The target is N-formylglutamate amidohydrolase from Burkholderiales.

Target sequence: EIDTTMIEGEWPLPVTTDQVVLQKVRLGKGLIWKFTDEGVPIYARQLPAAELLQRIERCWKPYHAAVERAIDGAHARHGYSIHINCHSMPSVAASHATLHPGLVHADFVIGDRDGSTASPALSERICAFLRERGYSVDYNHPYKGVELVRRYGKPAEHRHSIQIEINRKLYMNEQTLDLDQAGYLRLTTDLKVLVEQLMATDPRTL

Starting nanobody, numbered sequentially along its chain: DVQLVESGGGLVQPGGSLRLSCAASESTSRVLYNAWYRQGPGEQRELVAVILASGWTNYADSVKGRFTISRDNAKNMVYLLMSNLRPEDTAVYYCNRNYREPWGQGTQVTVSS

This is the structural model for those sequences.
């Protein structure tokens, strides 16, 4: 149970999705944290600057270095790269969601930030495949892609980055949190086929 | 239209084995995967085994280690080898491929002592 009013005594935290949480120390450019889509704070307390710096060094930097290595390696070997940023979403947007509360989600939302992080032809191929498999698919609505796809998607350089949001109802019961074994097997099969097709696709020829 | 015809079902004792076959009326050249499903009494049809064009396979947890899916593309045939059968494997078994192709009649598997 998390309550945003339960703040440790040193650091009161008036937090919204539009705020950078700072108390005494200005954080460097690029440090952004988020609430969950359900509006639950990720942290029960404000973080001291030293703890935030440690998390940057321990988590953020190694993660991005690994992603950069993978993208750059693929690009060097093939002349292009395809980066898929996978997310899940609830079947219905929470009532306290920042964007589109209560929205009934499609099975998939494909985001390339309106064509700025991947060529539209590649995104259209992904949408078409999923629709052919019988899924409902929305494009750049309600989710266009987070900072990760913006950071790494440079289609003019043949570096494509696409966010795929997967509706949790496809593989789980959202009330009991139990895995839907039949849905999970079907979903993983369809996604495996998609990945194999993308590995065989040169987006420069689309 | 592609027609899929399942065969090889029957009555078998627990612990026994059966080999199901699936014949397709047309070439499988556009097939993304082949799969076996089953439907028990009063239940929804569930996916139990899949094989992709690449040869990658996967199975429902309930049959993993006991069932093996395979295919012979030259003959347009897909097989399901079922071993160590249990009463809960009793169902009508259907093959299918890709999405939304018409279902066949299925083949009944009954596991009973």
């Amino acid at each position: 149970e998390i309550d945003t009013t339960m703040i440790e005594g040193e650091w009161p935290l008036p937090v919204t999705t539009d705020q950078v949480v700072l108390q005494k120390v200005r954080l460097g450019k690029g440090l952004i944290w988020k609430f969950t889509d359900e509006g639950v704070p990720i942290y029960a307390r404000q973080l001291p600057a030293a703890e935030l710096l440690q998390r940057i060094e321990r988590c953020w930097k190694p993660y991005h270095a690994a992603v950069e290595r993978a993208i750059d390696g693929a690009h060097a070997r093939h002349g292009y790269s395809i980066h898929i940023n996978c997310h899940s979403m609830p079947s219905v947007a929470a009532s306290h969601a920042t964007l589109h509360p209560g929205l009934v989600h499609a099975d998939f939302v494909i985001g390339d930030r309106d064509g700025s992080t991947a060529s539209p032809a590649l995104s259209e191929r992904i949408c078409a495949f999923l629709r052919e498999r019988g899924y409902s698919v929305d494009y750049n609505h309600p989710y266009k892609g987070v900072e990760l796809v913006r950071r790494y998607g440079k289609p003019a350089e043949h570096r494509h980055s696409i966010q795929i949001e997967i509706n949790r109802k496809l593989y789980m019961n959202e009330q009991t949190l139990d895995l839907d074994q039949a849905g999970y097997l079907r979903l993983t099969t369809d996604l495996k086929v998609l990945v194999e097709q993308l590995m065989a696709t040169d987006p420069r020829t689309l | 239209d592609v027609q899929l015809v399942e065969s090889g079902g029957g009555l078998v004792q627990p612990g026994g084995s059966l080999r199901l076959s699936c014949a397709a009326s047309e070439s499988t050249s556009r097939v993304l995967y082949n799969a076996w499903y089953r439907q028990g009494p009063g239940e929804q049809r569930e996916l139990v085994a899949v094989i992709l064009a690449s040869g990658w396979t996967n199975y429902a947890d309930s049959v993993k280690g006991r069932f093996t899916i395979s295919r012979d593309n030259a003959k347009n045939m897909v097989y399901l080898l079922m071993s160590n059968l249990r009463p809960e494997d009793t169902a009508v078994y259907y093959c299918n491929r890709n999405y939304r192709e018409p279902w066949g009649q299925g083949t009944q598997v009954t596991v009973s002592s």

Plausible as they may seem, all the structures and binding effects here are computed, not measured.

What does V50→L do in the nanobody's CDR2? Predicted binding is weaker. V50 rests against the target's T189, whereas the leucine variant has no reliable modelled placement, perhaps because there is little spare room here.

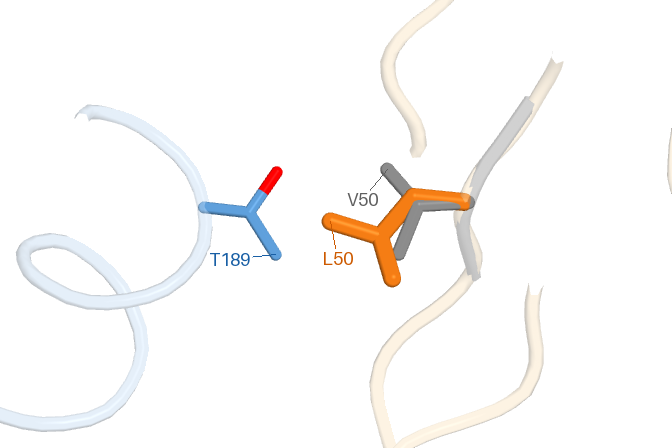
V50→L beside the target's T189, laid onto the earlier pose, with the old side chain gray, the new one orange and target residues blue. In every panel, a dashed line is a polar contact in that particular model; a bond that most other predictions lack is treated as absent in the text.

How does S54→Y, also in CDR2, fare? By the model, this variant is far less likely to bind. The small serine hydrogen-bonds to the target's E196. Tyrosine also has a hydroxyl, but carries it much farther out, which may explain why no convincing complex emerges.

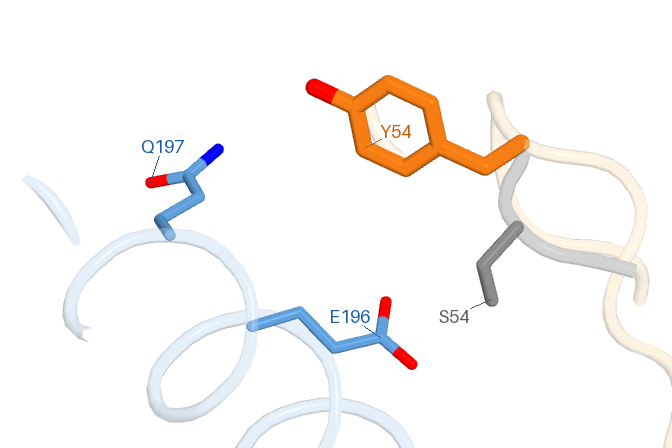
S54→Y with the target's E196 and Q197.

What about Y99→W in CDR3? Predicted binding is essentially unchanged. Tryptophan lies against the target's R133, as tyrosine does, and adds a hydrogen bond to its backbone without evident benefit. The starting design remains the current lead.

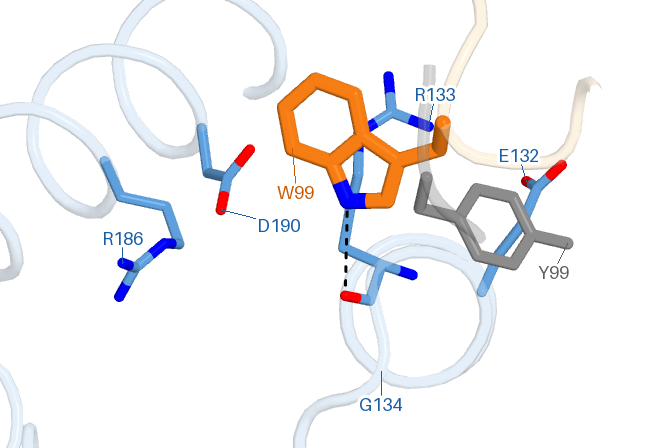
Y99→W among the target's E132, R133, R186 and D190.

Does T28→I in CDR1 make a difference? The modelled interface is about as good as before. Neither side chain makes lasting contact with the target, and although the binder's Y99 loses touch with R133, the net effect is negligible. The replacement is not kept.

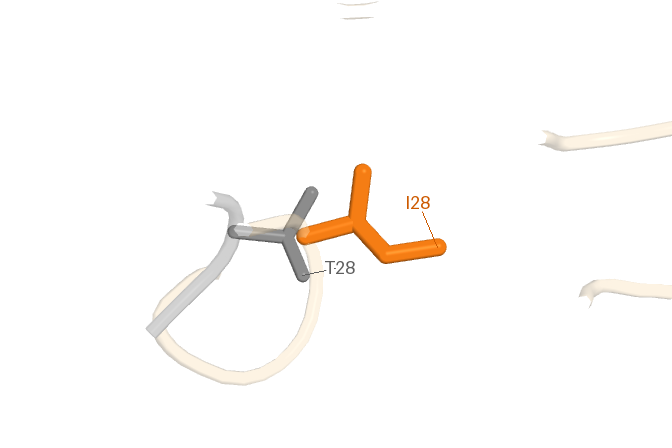
T28→I, with the old binder laid onto the new pose and no target residue near enough to draw.

What happens with Y99→F? The modelled interface improves, and this variant becomes the current lead. The ring trades the target's R133 for R186 and T189, suggesting that without a hydroxyl it settles more readily against their nonpolar portions. Meanwhile, the binder's Y33 gains a hydrogen bond to D190 and contact with V193, and its R100 hydrogen-bonds to the backbone of E132.

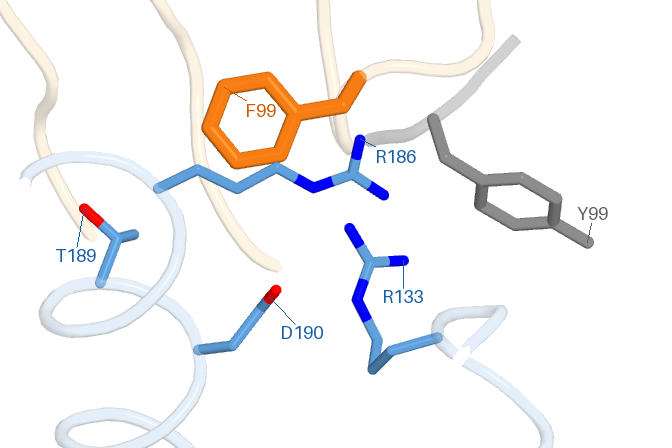
Y99→F with the target's R133, R186, T189 and D190, the old binder laid onto the new pose.

How does the current lead respond to V50→R? Predicted binding is much weaker. A long, charged side chain replaces the compact valine beside the target's T189, and the model cannot dock the variant with confidence. Leucine and arginine are both larger than valine, so crowding could account for both results.

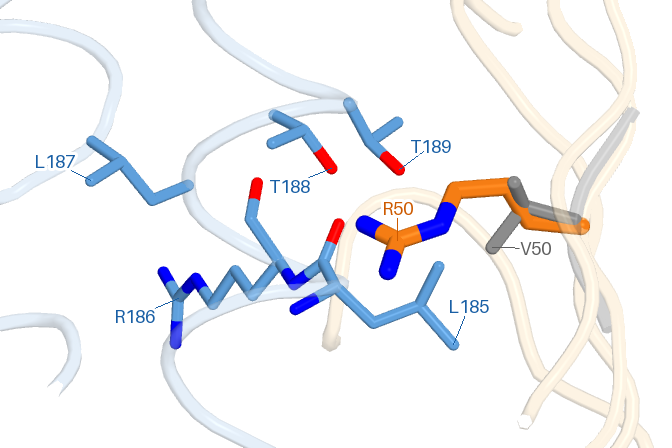
V50→R near the target's L185, R186 and T189, laid onto the earlier pose.

And N58→L in CDR2? This variant is more likely to bind, by the model, and takes over as the current lead. Asparagine touches the target's L185, while leucine reaches T188 as well. A nonpolar side chain probably suits L185 and the threonine methyl group better than an amide does. The gain comes despite the loss of the hydrogen bond from the binder's R100 to E132.

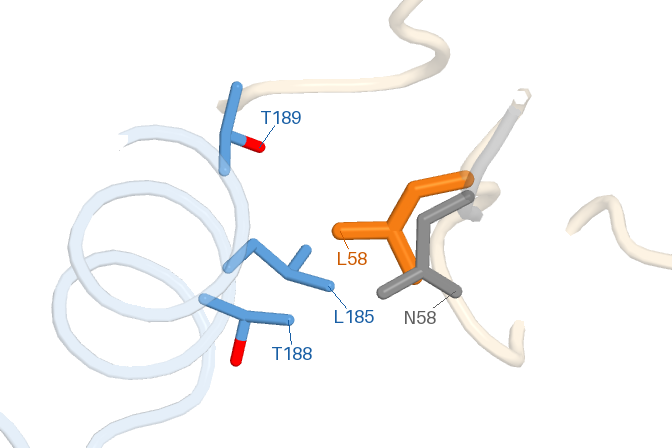
N58→L with the target's L185, T188 and T189.

What comes of Y33→I + F99→E, in CDR1 and CDR3? The modelled interface deteriorates sharply, leaving no dependable pose. In the current lead, Y33 hydrogen-bonds to the target's R133 and D190 and touches T189 and V193, while F99 meets R186 and T189. Removing both rings may leave this patch poorly covered, though the two effects cannot be separated.

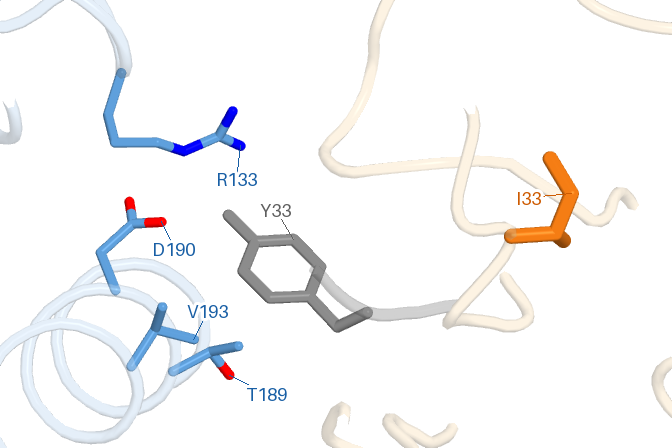
Y33→I near the target's R133, T189, D190 and V193, laid onto the earlier pose.

What is the effect of L52→Y in CDR2? Predicted binding is far weaker. Leucine nestles against the target's K192 and V193, a good match for the lysine's hydrocarbon stem and the valine's methyl groups. The tyrosine variant cannot be placed reliably, possibly because a rigid ring is the wrong shape.

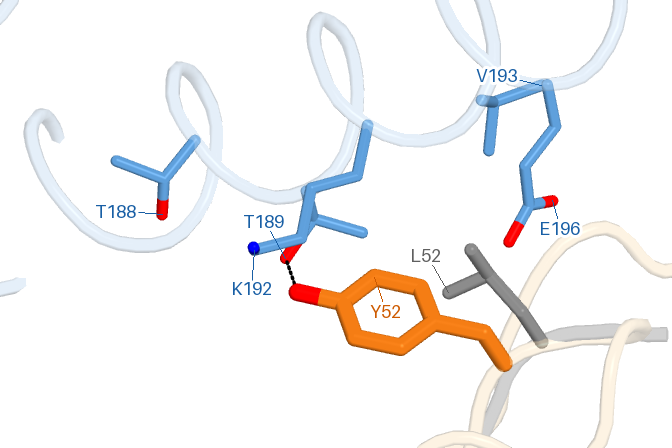
L52→Y with the target's T189, K192, V193 and E196.

Where does Y33→M + F99→Y take the design? By the model, it is much less likely to bind. Methionine keeps contact with the target's T189 but loses V193 and the hydrogen bonds to R133 and D190. Tyrosine at 99 touches R133 and R186 but leaves T189, and the binder's N98 loses its backbone hydrogen bond to R133. New contacts, including a salt bridge from the binder's R100 to E132, do not compensate. Either replacement may contribute.

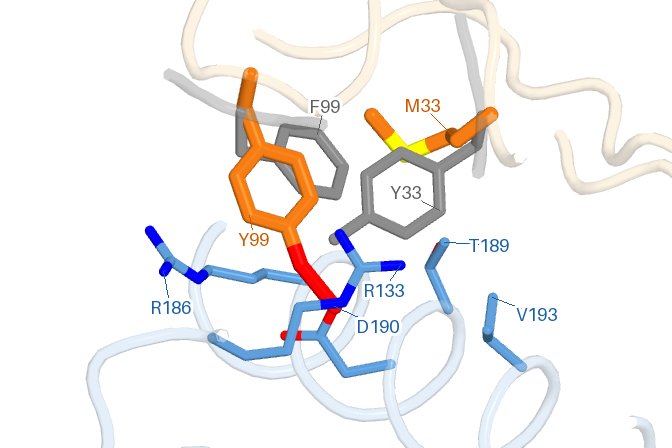
Y33→M + F99→Y with the target's R133, R186, T189, D190 and V193.

How does N98→W in CDR3 turn out? The modelled interface deteriorates badly. N98 hydrogen-bonds to the target's R133 through its own backbone, which tryptophan could do in principle, yet no trustworthy pose is found. The bulky ring may clash or reshape the loop.

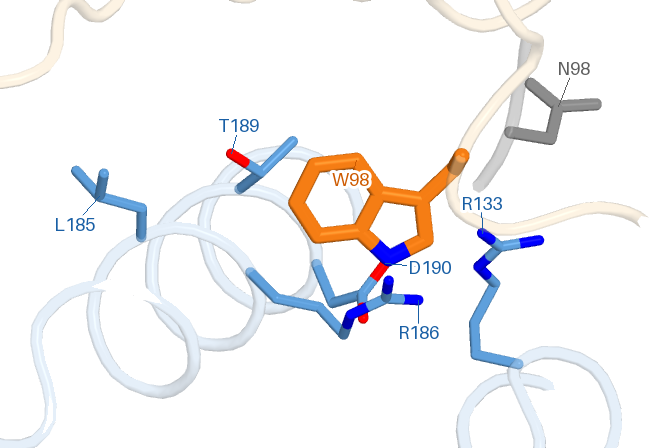
N98→W near the target's R133, R186 and T189, laid onto the earlier pose.

What follows from L58→R? Predicted binding is much weaker. Arginine still touches the target's L185 and hydrogen-bonds to T188, and the binder's R100 regains its bond to the E132 backbone. The contacts alone do not explain the drop, but leucine's advantage over both asparagine and arginine suggests a preference for nonpolar chemistry.

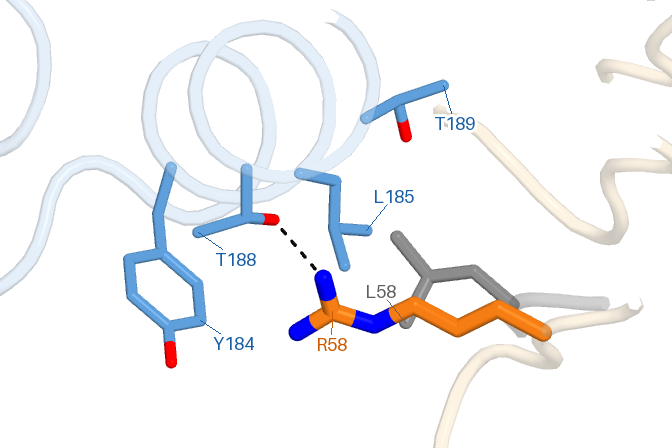
L58→R with the target's L185, T188 and T189.

What does the model make of Y33→F + R100→K? Predicted binding is far stronger, and the pair joins F99 and L58 in the current lead. Phenylalanine gives up the hydrogen bonds to the target's R133 and D190 but lies against R133, T189 and V193. Lysine, like the arginine before it, leaves a positive charge near R133. The binder's framework residue D61 also gains a backbone hydrogen bond to Q181. The ring may matter more than its hydroxyl, but neither replacement can be credited alone.

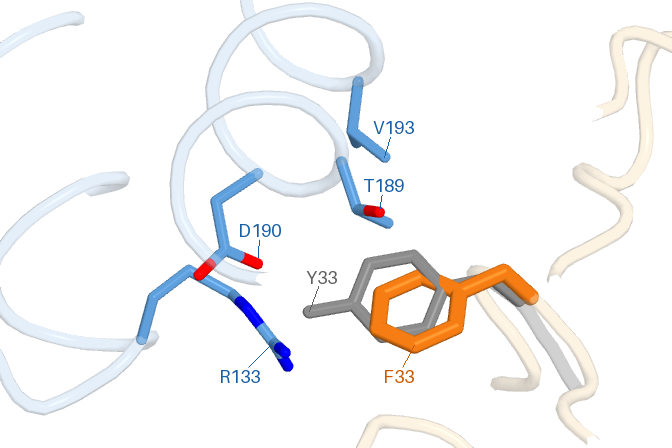
Y33→F with the target's R133, T189, D190 and V193.

What about R30→Y + S54→N, in CDR1 and CDR2? This variant is far less likely to bind, by the model, and its position on the target is uncertain. Tyrosine cannot reproduce R30's salt bridge with the target's E132, and asparagine may not fit where serine hydrogen-bonds to E196. Either change, or both, could be responsible.

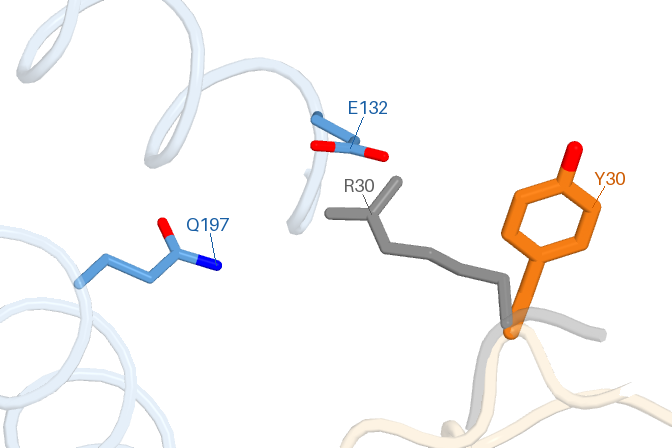
R30→Y with the target's E132 and Q197, laid onto the earlier pose.

How does L52→M compare with the current lead? The modelled interface deteriorates greatly. Methionine is nonpolar too, yet leucine's contacts with the target's K192 and V193 give way to an unresolved pose. Together with the tyrosine result, this suggests that leucine's branched shape matters.

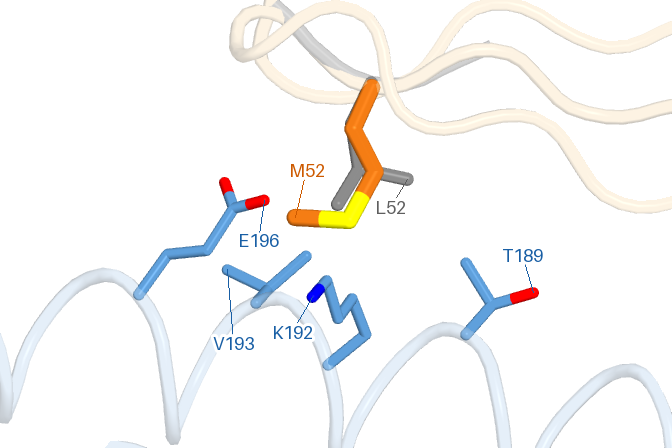
L52→M near the target's K192, V193 and E196, laid onto the earlier pose.

The best design overall carries Y33→F + N58→L + Y99→F + R100→K. Its interface is modelled with confidence, and its predicted binding is far stronger than that of the start.

Final sequence: DVQLVESGGGLVQPGGSLRLSCAASESTSRVLFNAWYRQGPGEQRELVAVILASGWTLYADSVKGRFTISRDNAKNMVYLLMSNLRPEDTAVYYCNRNFKEPWGQGTQVTVSS

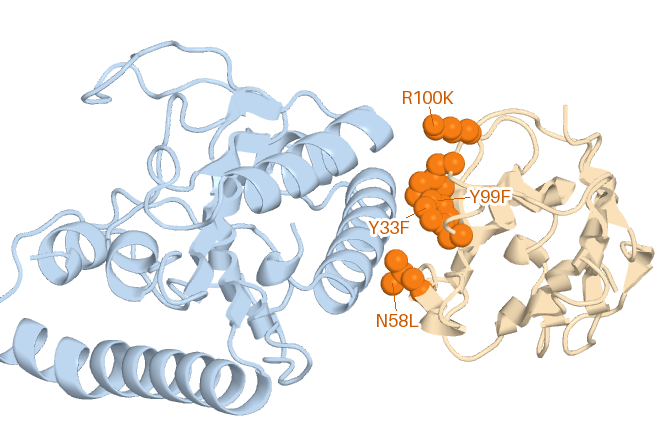
The whole final complex, with the target pale blue, the binder pale orange and the side chains that differ from the start as orange spheres.

Against this helical surface, the predictions favor well-fitted nonpolar side chains: the binder's F33 on the target's R133, T189 and V193, F99 on R186 and T189, L58 on L185 and T188, and L52 on K192 and V193. The binder's L32, L47 and W56 extend that cover, though they are never varied. Around it, the favored design keeps a positive R30 paired with the target's E132, a small S54 bonded to E196, and backbone hydrogen bonds from N98 to R133 and from D61 to Q181. It also has lysine at 100, whose separate contribution is unknown.

The predictions argue against enlarging the binder's V50, putting bulky rings at 54 or 98, replacing L52, placing arginine at 58, or making paired changes that remove the ring at 33. Overall, they favor shape and nonpolar fit over simply adding hydrogen bonds.